# Reading a nanobody interface against mitochondrial Hsp10

The target was the mitochondrial 10 kDa heat shock protein (Hsp10) from Dikarya: MSTALKSIKSLAPLLDRVLVQRIKAETRTAAGIYLPESSVKELNEARVLAVGPGGLDKDGKRVSCGVQAGDKVLIPQYGGSPVKVGEEEYTLFRDHDILAKINE

Starting nanobody, numbered sequentially along the chain: QVKLQQSGGGLVQPGGSLRLSCAASESDDFIYLWGWYRQAPGNQRELVATISFNDNTNYADSVKGRFTISRDNAKNTVYLQMNNLEPGDTAVYYCNLRIIRPNGRTKDYWGQGTQVTVSS

The predicted pose of the binder on its target:
């Protein structure tokens, strides 16, 4: 019997999975004009919160993820596995599906 | 606002050990990443080690095998155990923590810094 997930802090990504939180667009322009929700463009940038230990290669050797907690990343517009905890939304991606690391 | 109180540091001979501590005030924010950074005079601040809320660790190549980051959730404290210290480890060490808000944006908090000097 599974228990309900009470906090994202209880989730540990397995293999090469990467937990991200999508960075949401501002609802106001620089001039302070309030945008309707339907006109807010979804960003495909996210912050890496946690990474799994890495997948295995054909020889069973651990291959670390290409990103680490703290990284800002570019993700596909679609895809990933959503994880909802209360009102908060997170997404799991496979390491290889993350498009790029955004250098800050 | 989160306040950070660092302790530890000081003067040590090569080959010695030190343990740095960084205690955070209580906060309702989601602290997802803790870190230690260091800066020697004339150099850029560099990452030493990080630990995530799910205990993923990452270390700079220069300190792997010698330094260990850990945290104690009950005390809201992060530690850096530094073994086999070298003169090149001499720097001001800063602790950092990073929160993330539901909109995906982050904020960093920094400790005041503590001097570590490795010299005979």
């Amino acid at each position: 019997m599974s228990t309900a997930l009470k906090s994202i802090k209880s989730l540990a990504p397995l293999l090469d999975r990467v937990l991200v939180q999508r960075i949401k667009a501002e609802t106001r322009t620089a001039a302070g004009i309030y945008l309707p929700e339907s006109s807010v463009k979804e960003l495909n940038e996210a912050r890496v919160l946690a990474v799994g230990p890495g997948g295995l290669d054909k020889d069973g050797k651990r291959v670390s993820c290409g990103v680490q907690a703290g990284d800002k990343v570019l993700i596909p517009q679609y895809g990933g596995s959503p994880v909802k905890v209360g009102e908060e939304e997170y997404t799991l991606f496979r390491d290889h599906d993350i498009l790029a690391k955004i250098n800050e | 606002q989160v306040k950070l109180q660092q302790s530890g540091g000081g003067l040590v001979q090569p080959g010695g050990s030190l343990r740095l501590s960084c205690a955070a005030s209580e906060s309702d924010d989601f602290i997802y990443l803790w870190g230690w950074y260091r800066q020697a005079p004339g150099n850029q601040r560099e990452l030493v080690a990080t630990i995530s809320f799910n205990d993923n660790t990452n270390y700079a190549d220069s300190v792997k095998g010698r330094f260990t980051i850990s945290r104690d959730n009950a005390k809201n404290t992060v530690y850096l155990q530094m073994n086999n210290l070298e003169p090149g480890d001499t720097a001001v060490y800063y602790c950092n923590l990073r929160i993330i808000r539901p909109n995906g944006r982050t904020k960093d908090y920094w400790g005041q810094g503590t001097q570590v000097t490795v010299s005979s």

All structures and binding effects described here were predicted by a computer model, not measured.

## Mutant 1: R101Y

R101, in the nanobody's CDR3, only grazed target Q21. Replacing it with tyrosine left predicted binding essentially unchanged, and the starting sequence remained the working design.

Y101 was just as peripheral, although CDR1 rearranged its contacts around target I8 and K9. A side chain so far from the surface probably had little to gain or lose.

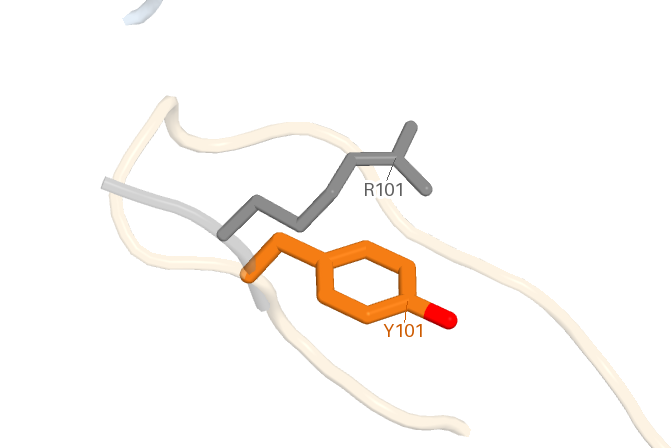
R101Y, with no target residue near enough to draw; close-ups show the old side chain in gray, the new one in orange and target residues in blue. Throughout, dashed lines are the polar contacts of just the one model drawn; some don't hold up in repeat predictions, and the text doesn't count them.

## Mutant 2: Y32I/G104D

Y32 in CDR1 rested against target L49 and G70, while G104 in CDR3 lay loosely beside target Q21, R22, I23 and R47. The pair was predicted to impair binding severely and was dropped.

The model could not place this mutant reliably, so there were no new contacts to interpret. Losing the aromatic ring or crowding the glycine's position could each have been responsible.

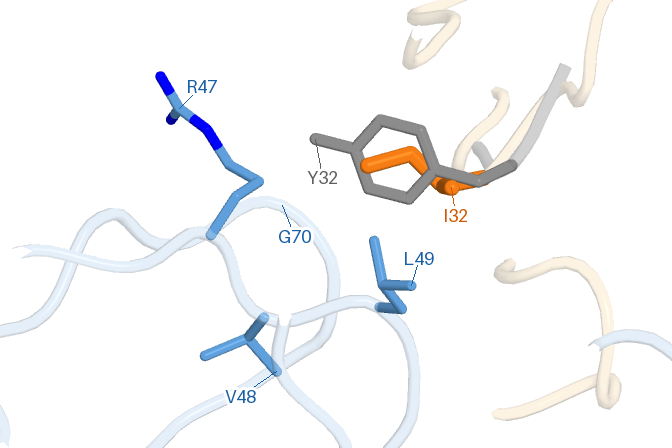
Y32I, shown with target R47, V48, L49 and G70.

## Mutant 3: S52G/R105T

S52 in CDR2 brushed target L49 and A69. R105 in CDR3 leaned on target I23, hydrogen-bonded to the K24 backbone and formed a salt bridge with E26. The modelled interface held about level, and the working design stayed as it was.

Neither new residue kept a consistent contact, and CDR1 rearranged again. The arginine's interactions looked valuable but seemed dispensable, perhaps because exposed salt bridges compete with water.

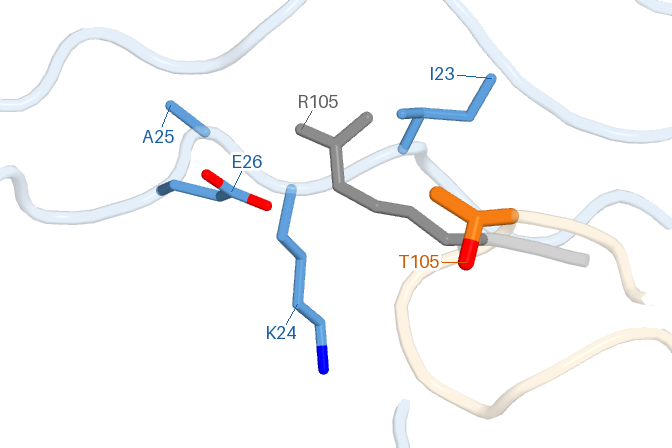
R105T, shown with target I23, K24, A25 and E26.

## Mutant 4: L33H/S52T/F53Y

L33 in CDR1 sat against target A69, S52 skimmed the surface, and F53 in CDR2 covered target K9, L49 and A50. By the model, this mutant was less likely to bind, so it was set aside.

The nanobody settled into a different position. H33 and T52 made no lasting contact, Y53 kept K9 and A50 but lost L49, and binder N56 let go of target V51. Adding polar groups at a largely nonpolar patch may have hurt, though no single replacement could be blamed.

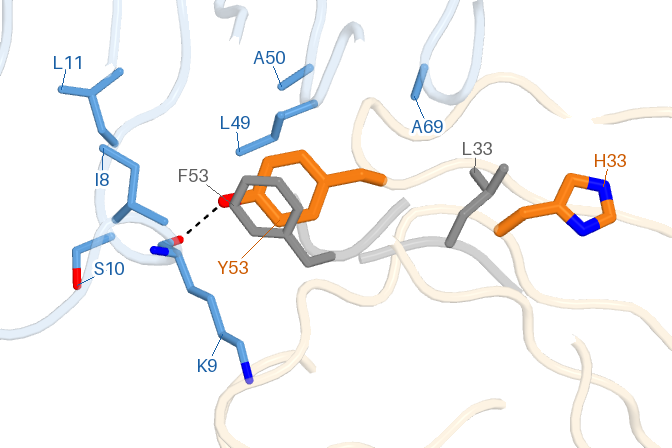
F53Y and L33H, shown with target I8, K9, L49, A50 and A69.

## Mutant 5: R101Y/N103G

R101 lay at the fringe near target Q21, and N103 in CDR3 shared a backbone-to-backbone hydrogen bond with target K24. This combination was predicted to improve binding and became the working design.

G103 kept the K24 bond and added one from its backbone to target Q21, while Y101 stayed marginal. The nanobody also shifted, with binder D29 gaining a salt bridge to target K9 and binder I31 replacing F30 against that lysine. Since R101Y alone had been neutral, the glycine probably made the difference, alone or together with the tyrosine. Its backbone freedom may have let the loop fit more closely.

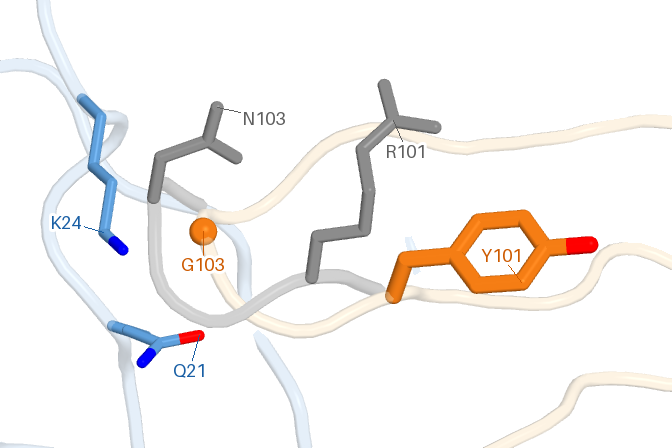
N103G and R101Y, shown with target Q21 and K24.

## Mutant 6: Y101Q/P102R/G104W

In CDR3, Y101 and P102 lightly touched target Q21, with P102 also near E88, and the G104 backbone hydrogen-bonded to target R47. The modelled interface deteriorated sharply, and the replacements were discarded.

Q101 and R102 found no stable partners. W104 lay against target Q21 and K24 without the R47 bond, and the nanobody moved, losing the salt bridge from its D29 to target K9. Removing both a proline and a glycine plausibly reshaped the loop.

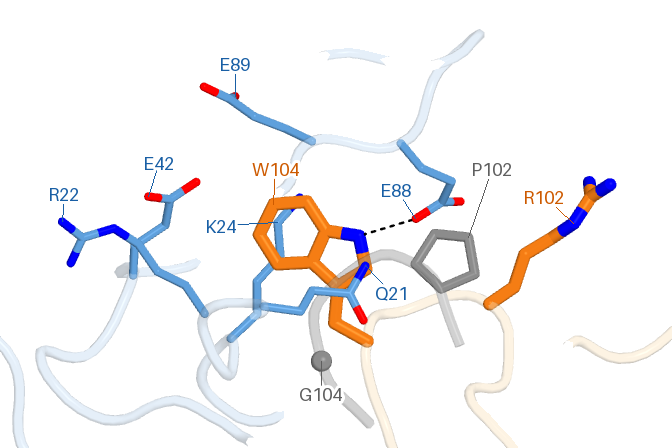
G104W and P102R, with the previous binder overlaid on the new pose, shown with target Q21, R22, K24, E88 and E89.

## Mutant 7: R105Y

In the working design, R105 no longer had a persistent contact with the target. Tyrosine here made no real difference to predicted binding and was not kept.

Y105 did hydrogen-bond to the backbone of target K24. As with mutant 3, contacts made from this position appeared to count for little.

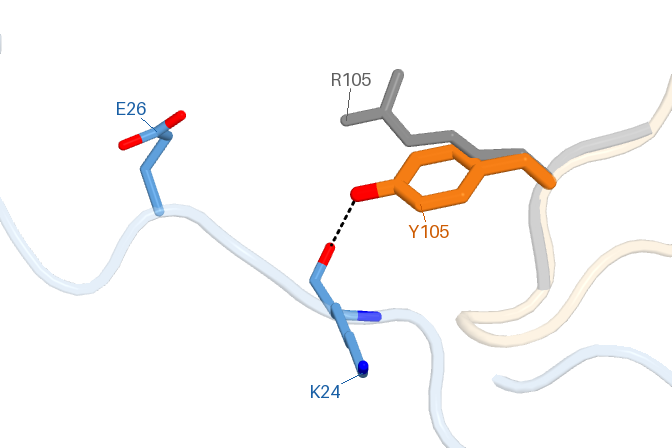
R105Y, shown with target K24 and E26.

## Mutant 8: F53N/I100V/R105I

F53 lay against target K9 and A50, I100 in CDR3 nestled against target R47, L49 and G70, and R105 was unengaged. This mutant was far less likely to bind, by the model, and went no further.

N53 only grazed K9, V100 sat loosely over its patch, and I105 stayed free. New polar contacts elsewhere, including a salt bridge from binder R98 to target D71, did not compensate. Because position 105 had tolerated other replacements, the loss of nonpolar bulk at 53, 100 or both was the likelier cause.

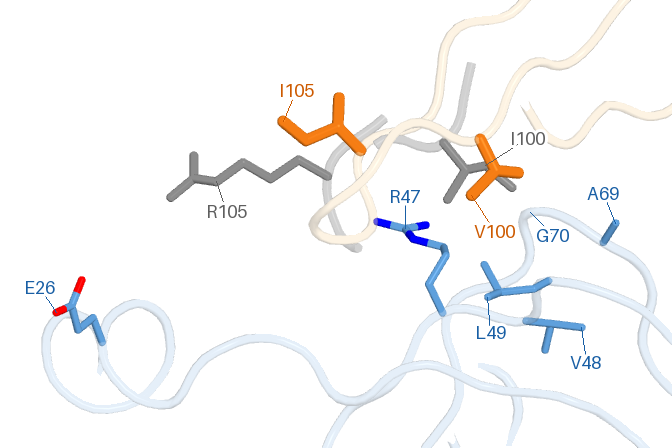
I100V and R105I, shown with target E26, R47, V48, L49, A69 and G70.

## Mutant 9: N54H

N54 in CDR2 made only glancing contact with target A50 and V51. With histidine there, predicted binding was about the same, so the asparagine stayed.

H54 hydrogen-bonded to the backbone of target K9 and L11 and touched A12. The new bonds may only have repaid the cost of stripping water from those polar groups.

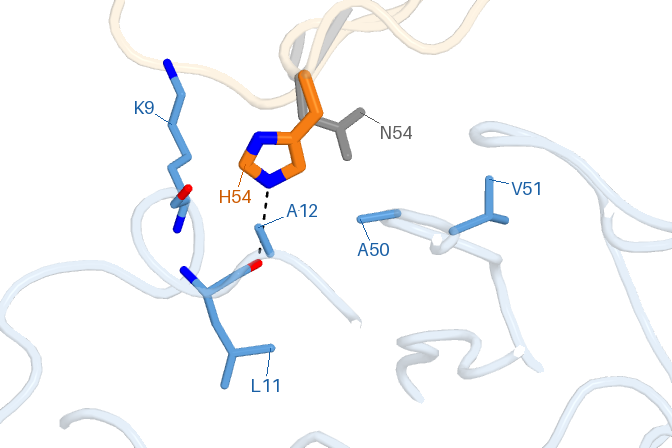
N54H, shown with target K9, L11, A12, A50 and V51.

## Mutant 10: F53W

The ring of F53 rested on target K9 and A50. With tryptophan in its place, the modelled interface improved, and this became the working design.

W53 retained both contacts and added a hydrogen bond to the backbone of target L49. This single replacement could be credited directly. The indole probably suited the site because it offers a broad face to the lysine's aliphatic stem and the alanine, plus an NH donor that phenylalanine lacks.

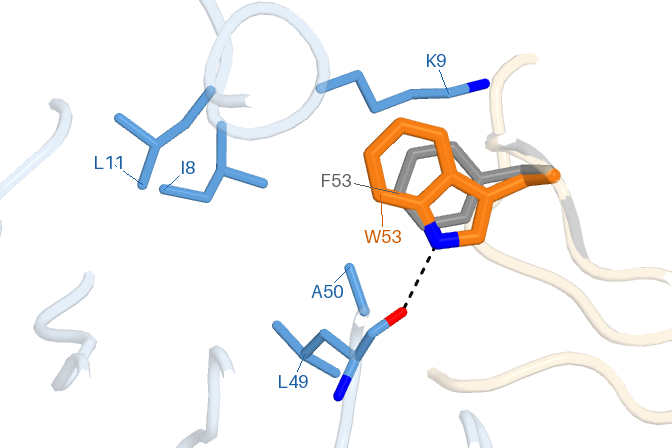
F53W, shown with target I8, K9, L11, L49 and A50.

## Mutant 11: D29E/N54L

D29 in CDR1 held the salt bridge with target K9, and N54 now hydrogen-bonded to the backbone of target V51. The replacements were predicted to impair binding and were not carried forward.

E29 kept the charge but lost contact with the target, and binder I31 came away from target K9 and L49. L54 touched target A12 and A50, but its side chain could not hydrogen-bond. Either lost polar interaction might explain the decline; conserving charge had not conserved geometry.

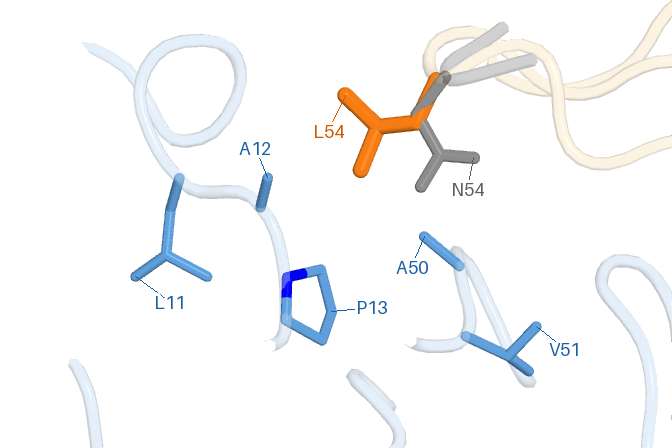
N54L, shown with target L11, A12, P13, A50 and V51.

## Mutant 12: F30Y/N54F/G103V

F30 in CDR1 bonded through its backbone to target K9, N54 bonded to target V51, and the G103 backbone engaged target Q21 and K24. Predicted binding fell steeply, leaving the working design unchanged.

Y30 preserved its backbone bond. F54 traded the V51 bond for contact with target A12 and P13, and V103 kept the Q21 bond but met K24 without a hydrogen bond. Binder T50 also lost its bond to target Q68. A branched residue may have strained the CDR3 turn, although the change at 54 was an equally plausible cause.

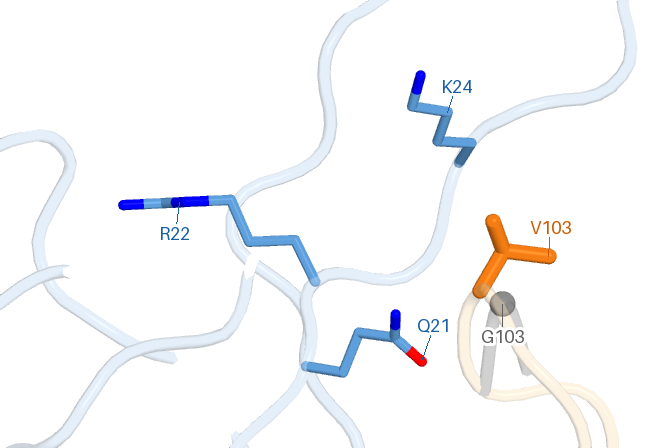
G103V, shown with target Q21, R22 and K24.

## Mutant 13: I31L/N56V/R98K

I31 in CDR1 contacted target K9 and L49, and N56 in CDR2 lay against target V51. R98 in CDR3 hydrogen-bonded to the backbone of target G70 but sat near the like-charged target R47. By the model, this mutant was more likely to bind, and it became the working design.

L31 extended its reach to target I8, V56 gave V51 a nonpolar partner, and K98 rested on G70 without the close approach to R47. Binder D29 gained a backbone bond to target K9, while binder F30 and G103 lost theirs to K9 and K24, respectively. Better hydrophobic fit and less repulsion were both reasonable explanations, but the replacements were never tested separately.

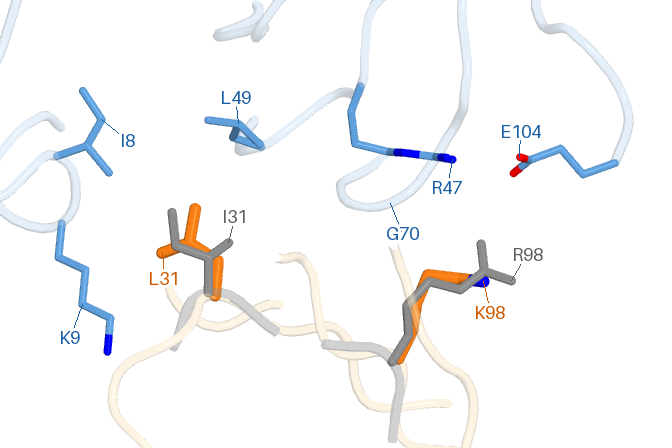
I31L and R98K, shown with target I8, K9, R47, L49, G70 and E104.

## Mutant 14: L33N

L33 sat against target Q68 and A69. The modelled interface deteriorated with asparagine there, so leucine was retained.

N33 kept only a faint contact with A69, and binder N54 lost its bond to target V51. Asparagine is close to leucine in size, which suggested that this spot favored a nonpolar surface. The histidine in mutant 4 had also lost contact here.

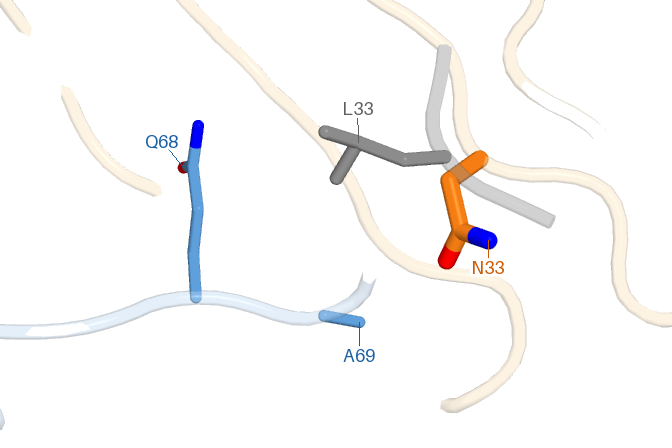
L33N, shown with target Q68 and A69.

## Mutant 15: T50H/V56D/G104F

T50 in CDR2 hydrogen-bonded to target Q68, V56 touched target V51, and the G104 backbone bonded to target R47. Together, the replacements were predicted to impair binding drastically and were rejected.

No trustworthy binding arrangement emerged. A bulkier residue at 50, a charge beside V51 and a ring in place of glycine were all possible causes. Every mutant that replaced G104 had fared very poorly in the model, though always with other changes present.

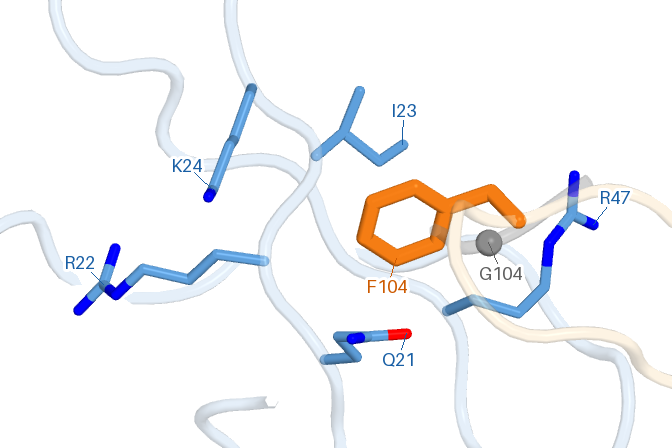
G104F, shown with target Q21, R22, I23, K24 and R47.

## Mutant 16: D29M/K98W

D29 held target K9 through both a salt bridge and a backbone hydrogen bond, and K98 rested on target G70. The model made this mutant much less likely to bind, and it was not adopted.

M29 kept only the backbone bond, and W98 still lay on G70. Losing the salt bridge was the clearest change, consistent with mutant 11. The tryptophan's bulk may also have mattered, although the contacts did not show how.

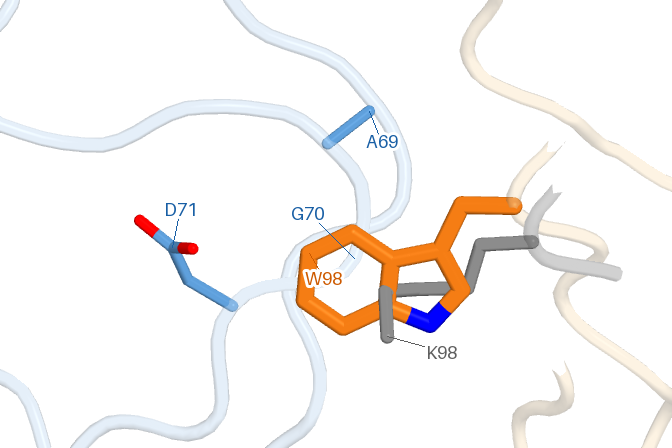
K98W, shown with target A69, G70 and D71.

## Mutant 17: N54Y/I100V

N54 hydrogen-bonded to the backbone of target V51, and I100 lay against target A69 and G70. The modelled interface deteriorated, and the working design stood.

Y54 spread over target K9, L11, A12, P13 and A50 and bonded to the backbone of I8 and L11. However, binder W53 lost its L49 bond and A50 contact, binder V56 slid off target V51, and V100 moved to target L49. The tyrosine may have gained its contacts at its neighbors' expense, or the shorter valine may have loosened CDR3.

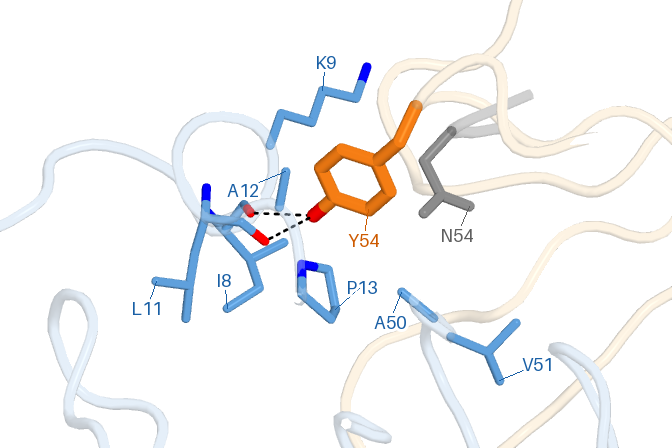
N54Y, shown with target I8, K9, L11, A12, P13, A50 and V51.

## The resulting design and what the target favors

The best design was mutant 13, carrying I31L/F53W/N56V/R98K/R101Y/N103G. Its interface was confidently modelled, and its predicted binding was far better than that of the starting nanobody.

Final sequence: QVKLQQSGGGLVQPGGSLRLSCAASESDDFLYLWGWYRQAPGNQRELVATISWNDVTNYADSVKGRFTISRDNAKNTVYLQMNNLEPGDTAVYYCNLKIIYPGGRTKDYWGQGTQVTVSS

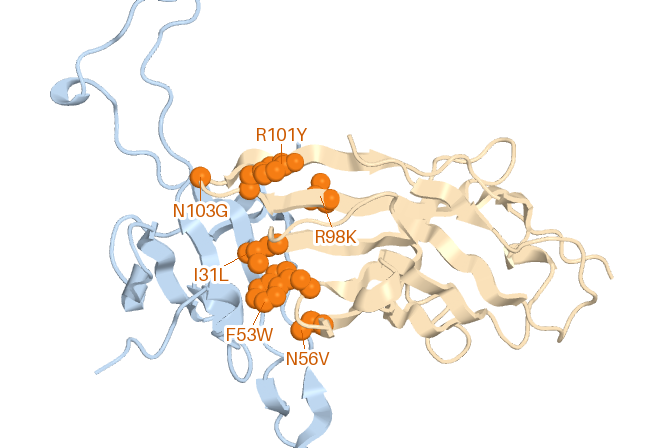
The final complex, with the target in pale blue, the binder in pale orange and side chains that differ from the start as orange spheres.

The predictions favored nonpolar coverage of the target surface formed by I8, the stem of K9, L49 to V51 and Q68 to G70. The binder supplied it through L31, L33, W53, V56 and I100. The best-isolated evidence supported tryptophan at 53, which also bonded to the target backbone, and leucine over asparagine at 33.

Around that patch, the favored design used short polar side chains: D29 for target K9, T50 and N58 for target Q68, and N54 for the target V51 backbone. In CDR3, glycines at 103 and 104 presented their backbones to target Q21 and R47, T106 rested on R47, and K98 avoided the close approach to R47 that arginine had made. Binder positions 101 and 105 appeared tolerant.

The predictions argued against polar or smaller residues on the nonpolar patch, replacing D29 or either glycine, and large hydrophobic residues at 54. Most of these warnings came from combined replacements and so remained tentative. Extra contacts alone were a poor guide, especially when existing ones were lost alongside them.